The target is barrier-to-autointegration factor from Bdelloidea.

Target sequence: MSSTTSQKFRDFTSEPLKDKQLNEVPGLGPKLASNLEQSGITKAYELLGIYLTLLKNKEYFELWIRDNAGANRHQAKQCADSIDAFCSQFL

Starting nanobody, numbered sequentially rather than by an antibody scheme: DVQLVESGGGSVQAGGSLRLSCAASGRTFGIWLMAWFRQAPGKEREFVVAISRRSGDTSYADSVKGRFTISVDNAKDTVYLQMNSLKPEDTAVYYCAANLRIGGGGVGENYWGLGTQVTVSS

Here is the predicted structure of the unmutated complex.
């Protein structure tokens, strides 16, 4: 079953990003959020900025988050899908 | 600044193989990600494959999995794309891309080559 129908996904993609924390992003649990926070990334909007700088390309972003947060392939896909869907809704 | 020069493009029959190269020069120390994109006439540029120079991890578009293999020679700042079992739908200009790491977990500038033409005839 795709994670794009989860409540977390729906919540993330249906409203403005504002100051949401990393743990509100689908695919980012406490461990991954902690890893990103150690590198200075604390807000969901910073992940959006990274995604945009990576050409709004899901595959590029998936590789980045596996590399920089230690996400597995499933977690990386969840995160990239949610950010891409947010962009499609609001950008 | 970084310059990327692709080579290895050409014409082949369906089922054939080609090997593309992309040599990076300039401020290459900061390159963490190298990738191939392609653009067919009248279509948007699309992702083909990327490799992390840091980890060697790769990501392939579904349409090329099992047929294309990316590799990197970090000593030469060069990436290669081995393309096997080529199909007419692989016909496109192939662009090398590189992304520079800026400290603190962010990403830096994206650089593109000028592209190399690959033509696969049936």

All structures and outcomes below are a model's predictions, plausible but not checked by experiment.

## Trial 1: positions 50 and 101

Ala50Trp in the nanobody's CDR2 and Arg101Tyr in its CDR3 were predicted to be severely damaging relative to the starting design, which remained the incumbent. Ala50 had rested against the target's Tyr60, while Arg101 only grazed the target's Asn68. The mutant could not be placed reliably on the target. Tryptophan may have been too large for the space beside Tyr60, although the mutations were not tested apart.

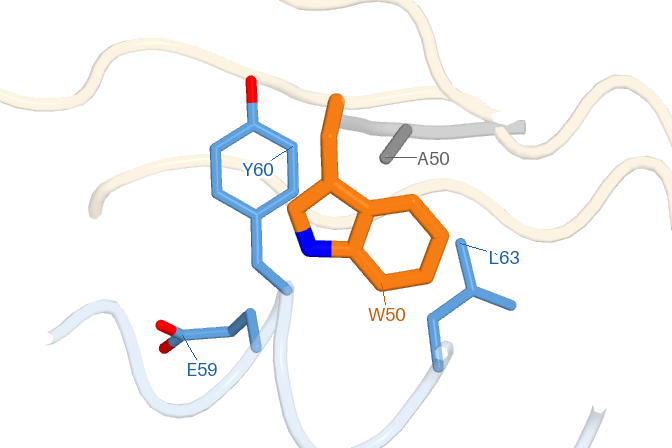
Ala50Trp near the target's Glu59, Tyr60 and Leu63, with the old side chain in gray, the new one in orange and target residues in blue. Here and below, any dashes link polar atoms that lie close in one sampled model; some don't hold up in repeat predictions, and the text doesn't count them.

## Trial 2: positions 52 and 110

With Ser52Thr in CDR2 and Asn110Val in CDR3, predicted affinity decreased, and neither was kept. Ser52 had hydrogen-bonded to the target's Asp67, whereas threonine only packed against that residue and Leu63. Valine could not reproduce Asn110's hydrogen bond to the backbone of the target's Thr53. The binder's Thr58 also lost its backbone bonds to the target's Arg66 and Arg73. New contacts, including a salt bridge from the binder's Arg101 to Asp67, apparently did not compensate.

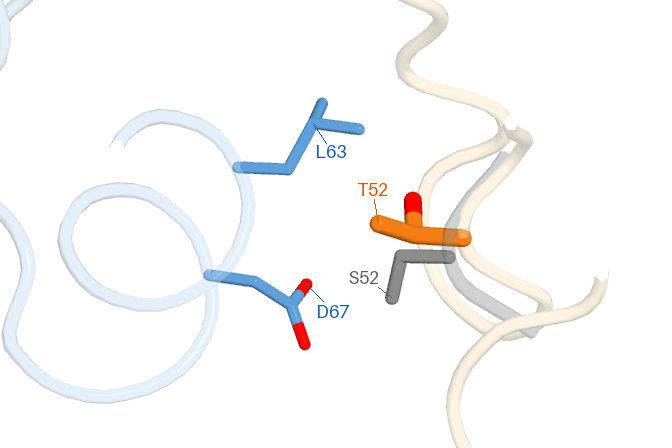
Ser52Thr beside the target's Leu63 and Asp67.

## Trial 3: positions 35 and 55

Ala35Ile in CDR1, paired with Ser55His in CDR2, brought a large decrease in predicted affinity and was dropped. Ala35 had packed against the target's Tyr60, and Ser55 had hydrogen-bonded to the target's Asp67. No dependable binding arrangement emerged for the mutant. Both mutations enlarged a small contacting side chain, so either could have disturbed the fit.

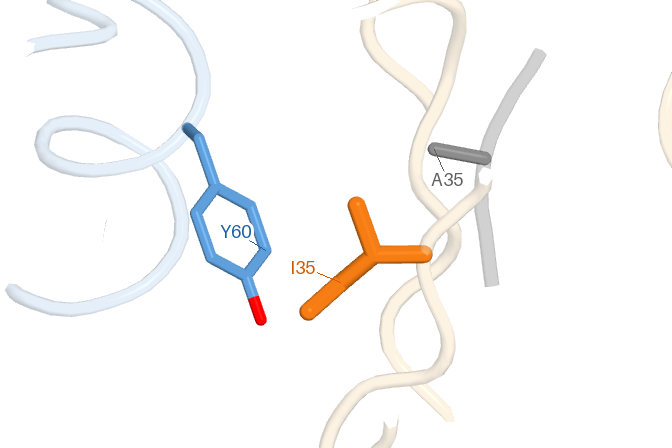
Ala35Ile next to the target's Tyr60.

## Trial 4: positions 54 and 110

Arg54Lys in CDR2 and Asn110Val were predicted to be tolerated, leaving the incumbent in place. Arg54 had only brushed the target's Asp67 and Asn68, but lysine hydrogen-bonded to the Asp67 backbone. Val110 exchanged a hydrogen bond for packing on the target's Thr53. Elsewhere, gains in CDR3 came with losses that included the binder's Ser55 bond to Asp67. Since Asn110Val was tolerable here, Ser52Thr became the likelier culprit in trial 2.

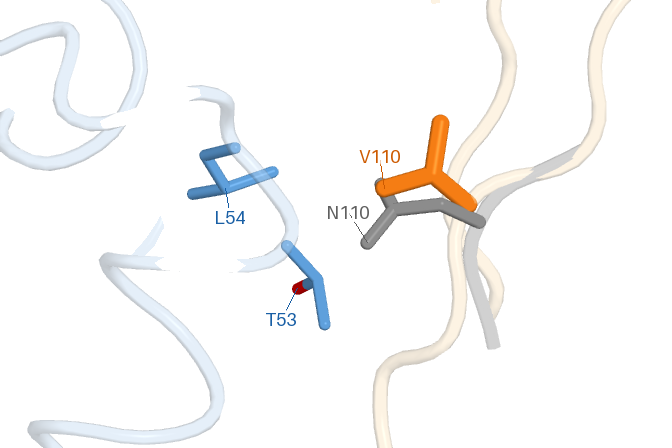
Asn110Val near the target's Thr53 and Leu54, with the old binder superimposed on the new pose.

## Trial 5: positions 35 and 54

Predicted affinity fell sharply with Ala35Tyr and Arg54Lys, and both were discarded. Tyr35 still packed on the target's Tyr60, and Lys54 engaged the target's Asp67. However, the binder's Phe37 lost its packing on Tyr60, and its Leu33 came away from the target's Leu63. The binder's Asp57 also gave up a salt bridge to the target's Arg73 and approached the like-charged Asp67. With lysine already tolerated once, the bulky tyrosine was the stronger suspect.

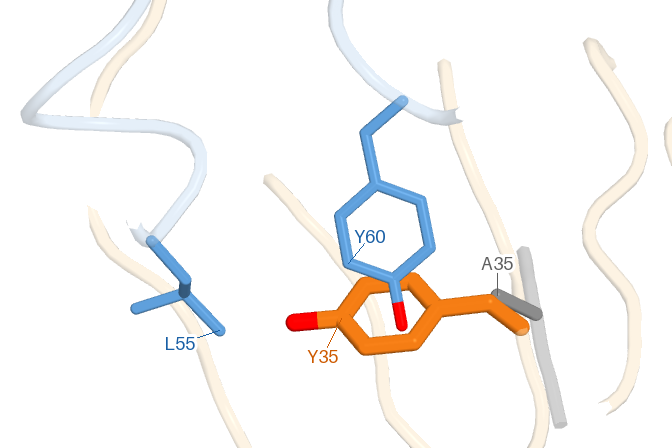
Ala35Tyr with the target's Leu55 and Tyr60.

## Trial 6: positions 99 and 101

The CDR3 mutations Asn99Leu and Arg101Lys left predicted affinity essentially unchanged and were not adopted. Asn99 had scarcely reached the target's Leu54, and leucine made only glancing contact with it, Thr53 and Tyr60. Lysine kept the positive charge and the faint contact with the target's Asn68. The binder's Thr58 lost its bond to the target's Arg73 at no evident cost.

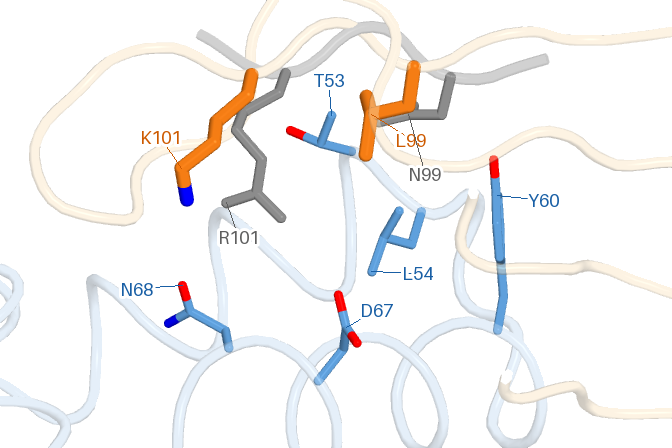
Asn99Leu and Arg101Lys near the target's Thr53, Leu54, Tyr60, Asp67 and Asn68.

## Trial 7: positions 35 and 52

Ala35Tyr together with Ser52Asn was predicted to be damaging, so the incumbent stood. Asn52 preserved the hydrogen bond to the target's Asp67, though the binder's Ser55 lost its own. Tyr35 packed on the target's Tyr60, and once again the binder's Phe37 and Leu33 lost their contacts with Tyr60 and Leu63, respectively. The repetition suggested that a large ring at position 35 pushed its hydrophobic neighbours off the target.

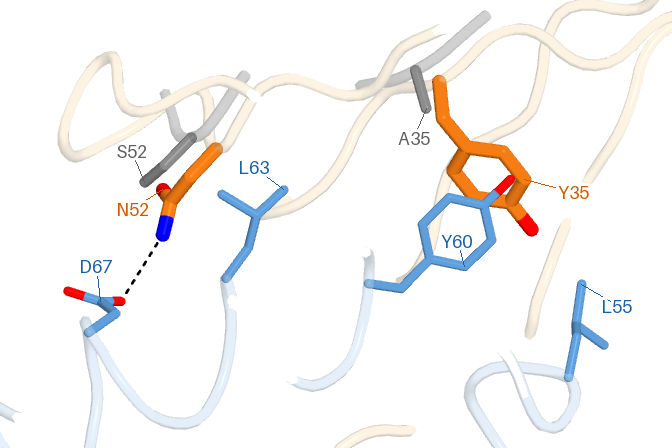
Ser52Asn and Ala35Tyr with the target's Leu55, Tyr60, Leu63 and Asp67.

## Trial 8: positions 97 and 102

Ala97Gly and Ile102Leu, both in CDR3, were predicted to be advantageous, and this design became the incumbent. Glycine gave up alanine's marginal contact with the target's Tyr60, and neither residue at position 102 touched the target consistently. The binder's Thr58 lost its bond to the target's Arg73. These contacts did not explain the gain, which may have come from a change in loop shape.

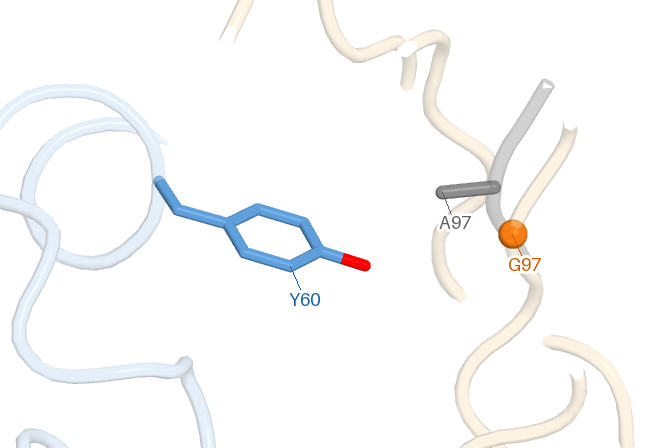
Ala97Gly near the target's Tyr60.

## Trial 9: positions 54 and 104

Arg54Tyr and the CDR3 mutation Gly104Tyr decreased predicted affinity and were set aside. In the new incumbent, Arg54 formed a salt bridge with the target's Asp67 and a hydrogen bond to its backbone. The uncharged tyrosine made neither. Tyr104 packed on the target's Ser39, which glycine had only skimmed, but that was probably poor compensation for a charge pair.

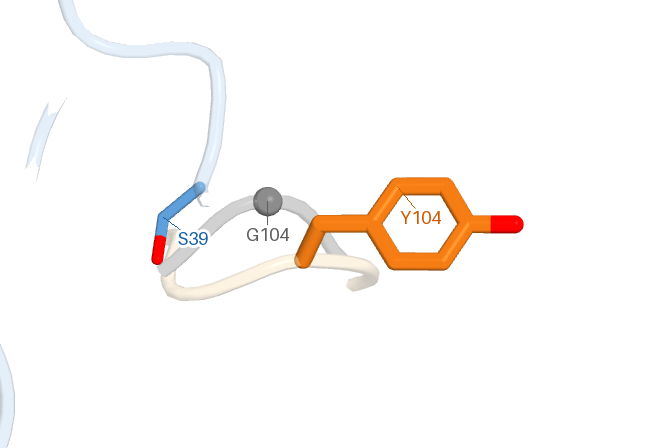
Gly104Tyr beside the target's Ser39.

## Trial 10: positions 59 and 107

Ser59Glu in CDR2 and Val107Phe in CDR3 were predicted to be tolerated, without displacing the incumbent. The binder's Ser59 had hydrogen-bonded to the target's Arg66 and to the backbone of the target's Glu59. Glutamate instead formed salt bridges with the target's Arg66 and Arg73, though it lay near the like-charged Glu62. Val107 had packed on the target's Ile50, Thr53 and Trp64, whereas phenylalanine just brushed Ile50. The binder shifted, and the new charge pairs may have offset the lost packing.

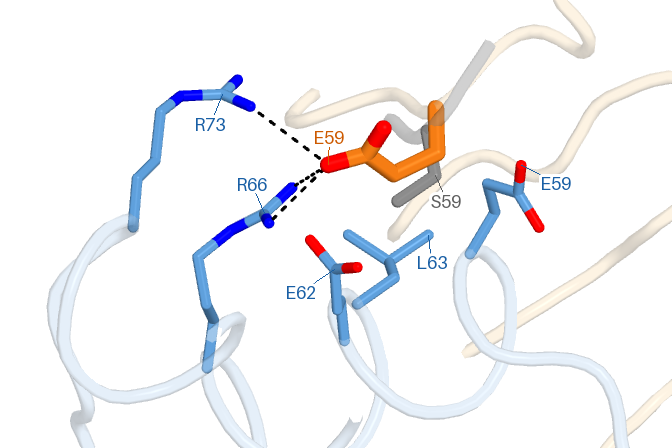
Ser59Glu among the target's Glu59, Glu62, Leu63, Arg66 and Arg73.

## Trial 11: positions 55 and 105

Ser55Gly and the CDR3 mutation Gly105Ser were predicted to be damaging and were not retained. Removing the hydroxyl at position 55 removed its hydrogen bond to the target's Asp67. Gly105's backbone had bonded to the target's Trp64, but serine merely grazed the target's Ser39 and Ile41, and the binder's Val107 left Trp64 too. Glycine may have allowed a backbone conformation that serine disfavored, though either mutation could account for the decline.

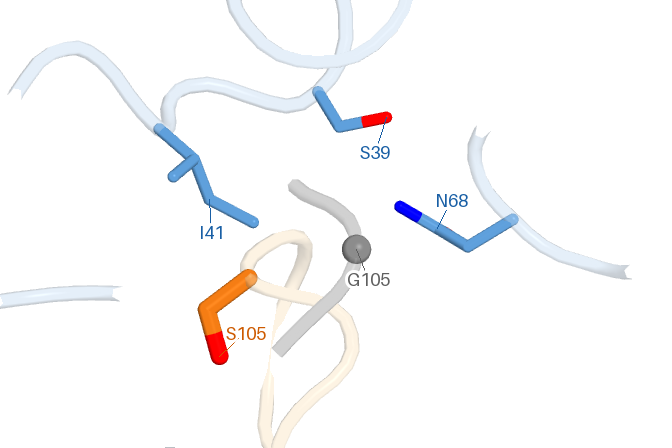
Gly105Ser near the target's Ser39, Ile41 and Asn68.

## Trial 12: positions 52 and 54

A large decrease in predicted affinity followed Ser52Asn and Arg54Ile, and the incumbent was kept. This time Asn52 made no hydrogen bond to the target's Asp67, and isoleucine lost Arg54's hold on the target entirely. The binder moved, and its Trp32 and Ser55 also let go of Asp67. The polar network around this aspartate seemed to work as a unit.

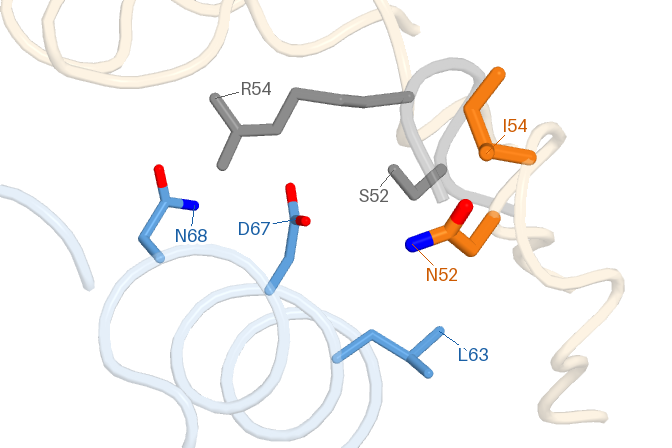
Ser52Asn and Arg54Ile with the target's Leu63, Asp67 and Asn68.

## Trial 13: positions 35 and 54

Ala35Asn with Arg54Leu was predicted to be strongly damaging and went no further. Asn35 added a hydrogen bond to the target's Tyr60 while still packing against it. Leucine lost Arg54's salt bridge and hydrogen bond to the target's Asp67, and the binder's Val107 separated from the target's Trp64. The missing charge was a plausible cause, as was placing a larger, polar group in the hydrophobic patch around Tyr60.

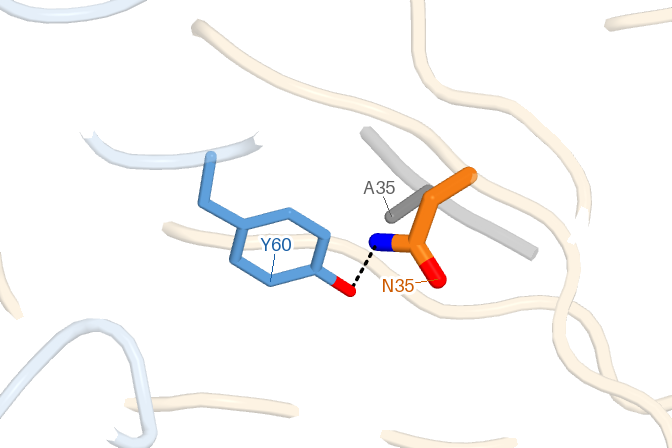
Ala35Asn against the target's Tyr60.

## Trial 14: positions 52 and 54

Ser52Arg and Arg54Glu decreased predicted affinity greatly and were rejected. Both original residues had bonded to the target's Asp67, and the mutant had no credible modelled pose. Glutamate would be expected to repel the aspartate, while arginine, despite its suitable charge, may have been too long for the serine's place.

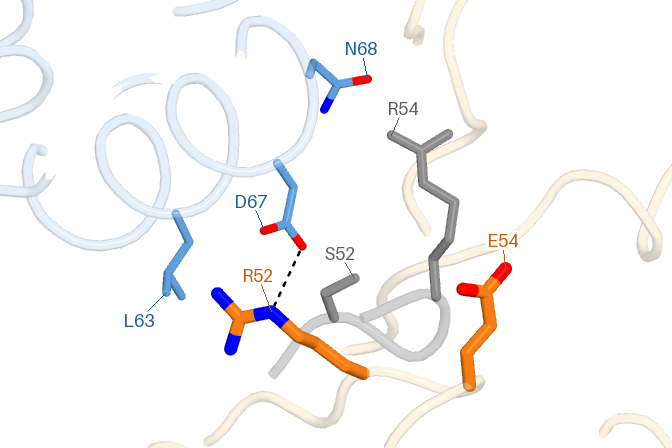
Ser52Arg and Arg54Glu near the target's Leu63, Asp67 and Asn68.

## Trial 15: positions 57 and 104

Asp57Trp in CDR2 and Gly104Trp were predicted to be damaging, and the incumbent stayed. Asp57 had packed on the target's Leu63 and formed salt bridges with the target's Arg66 and Arg73. Tryptophan only packed against Arg66, while Trp104 found no lasting contact. The binder's Trp32 and Thr58 also lost hydrogen bonds. Aromatic bulk seemed a weak substitute for a carboxylate facing these arginines.

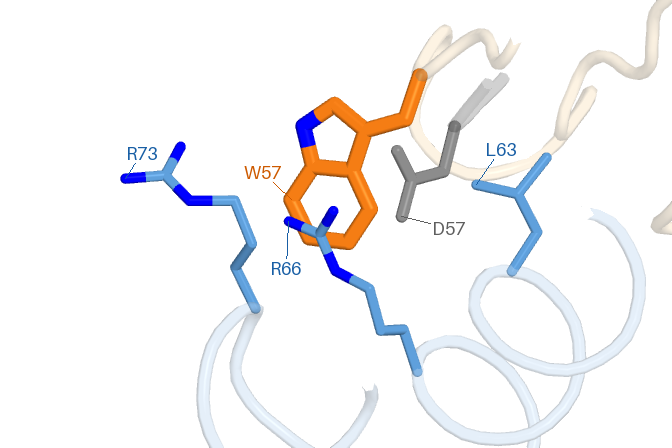
Asp57Trp with the target's Leu63, Arg66 and Arg73.

## Trial 16: positions 97 and 106

Predicted affinity increased with Gly97Ala and Gly106Val in CDR3, making this design the incumbent. Position 97 returned to alanine and still made no stable contact, while Val106 lightly touched the target's Ile50, which glycine had not. The binder's Asn99 gained a hydrogen bond to the target's Tyr60, its Gly105 a backbone bond to Ser39, and its Arg54 packing on Asp67, although Val107 lost contact with the target's Trp64. Valine may have steadied the glycine-rich loop, but its effect was not isolated.

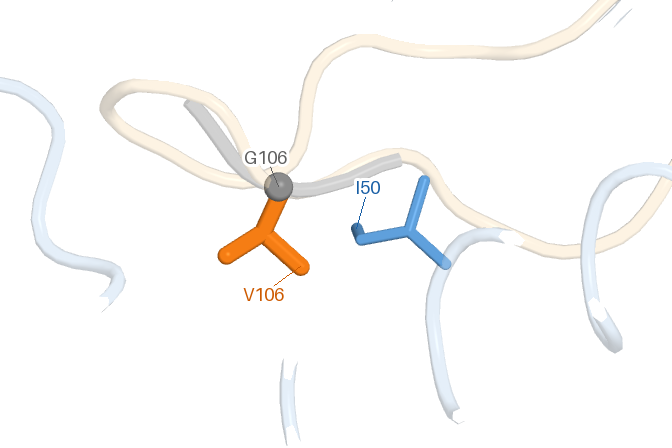
Gly106Val near the target's Ile50.

## Trial 17: positions 55 and 57

Ser55Tyr and Asp57Ser were predicted to be highly damaging and were not carried forward. Tyrosine packed against the target's Asp67 in place of serine's hydrogen bond. Ser57 lacked the charge to maintain the salt bridges with the target's Arg66 and Arg73. The binder's Trp32 and Arg54 lost hydrogen bonds to Asp67 as well, and extra CDR3 packing apparently could not make up for this.

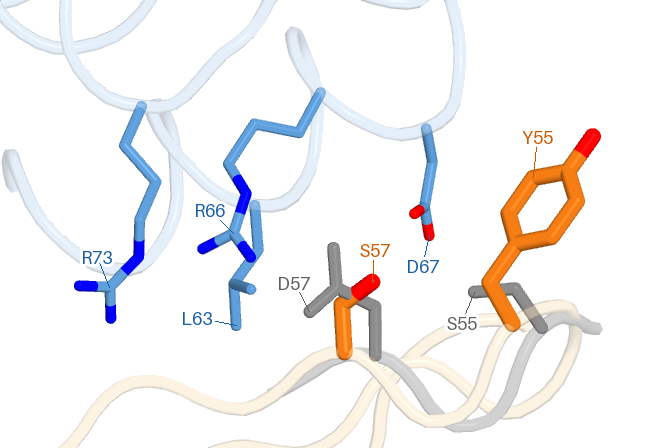
Asp57Ser and Ser55Tyr with the target's Leu63, Arg66, Asp67 and Arg73.

## The final design

The best design came from trial 16, with a confidently modelled interface and much higher predicted affinity than the start. Because position 97 had reverted, it differed only by Ile102Leu and Gly106Val.

Final sequence: DVQLVESGGGSVQAGGSLRLSCAASGRTFGIWLMAWFRQAPGKEREFVVAISRRSGDTSYADSVKGRFTISVDNAKDTVYLQMNSLKPEDTAVYYCAANLRLGGGVVGENYWGLGTQVTVSS

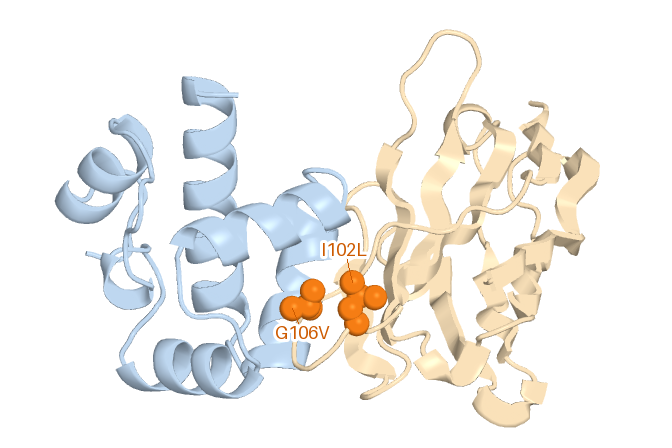
The whole final complex, with the target in pale blue, the binder in pale orange and the side chains that differ from the start as orange spheres.

## What the predictions favor

The predictions favored a close hydrophobic fit around the target's Tyr60, supplied by the binder's Leu33, Ala35, Phe37, Phe47 and Ala50. Every trial that enlarged either alanine fared worse, though always alongside another mutation. The binder's Trp32 covered the target's Trp64, its Trp112 met the target's Leu55, and its compact Val107 lay against the target's Ile50, Thr53 and Leu54.

In CDR2, they favored small hydrogen-bond donors at positions 52 and 55 and a positive charge at 54, all facing the target's Asp67, with an acidic residue at 57 for the target's Arg66 and Arg73. Bulky residues at 52 and 55, and loss of either charge, appeared best avoided.

Positions 59, 99, 101 and 110 of the binder each accepted a substitution in some pairing. Both predicted gains came from modest CDR3 mutations with little direct contact, while neither trial with an aromatic residue at 104 helped. The predictions thus favored tuning that loop, probably keeping Gly105, while preserving the packing around the target's Tyr60 and the polar network around its Asp67.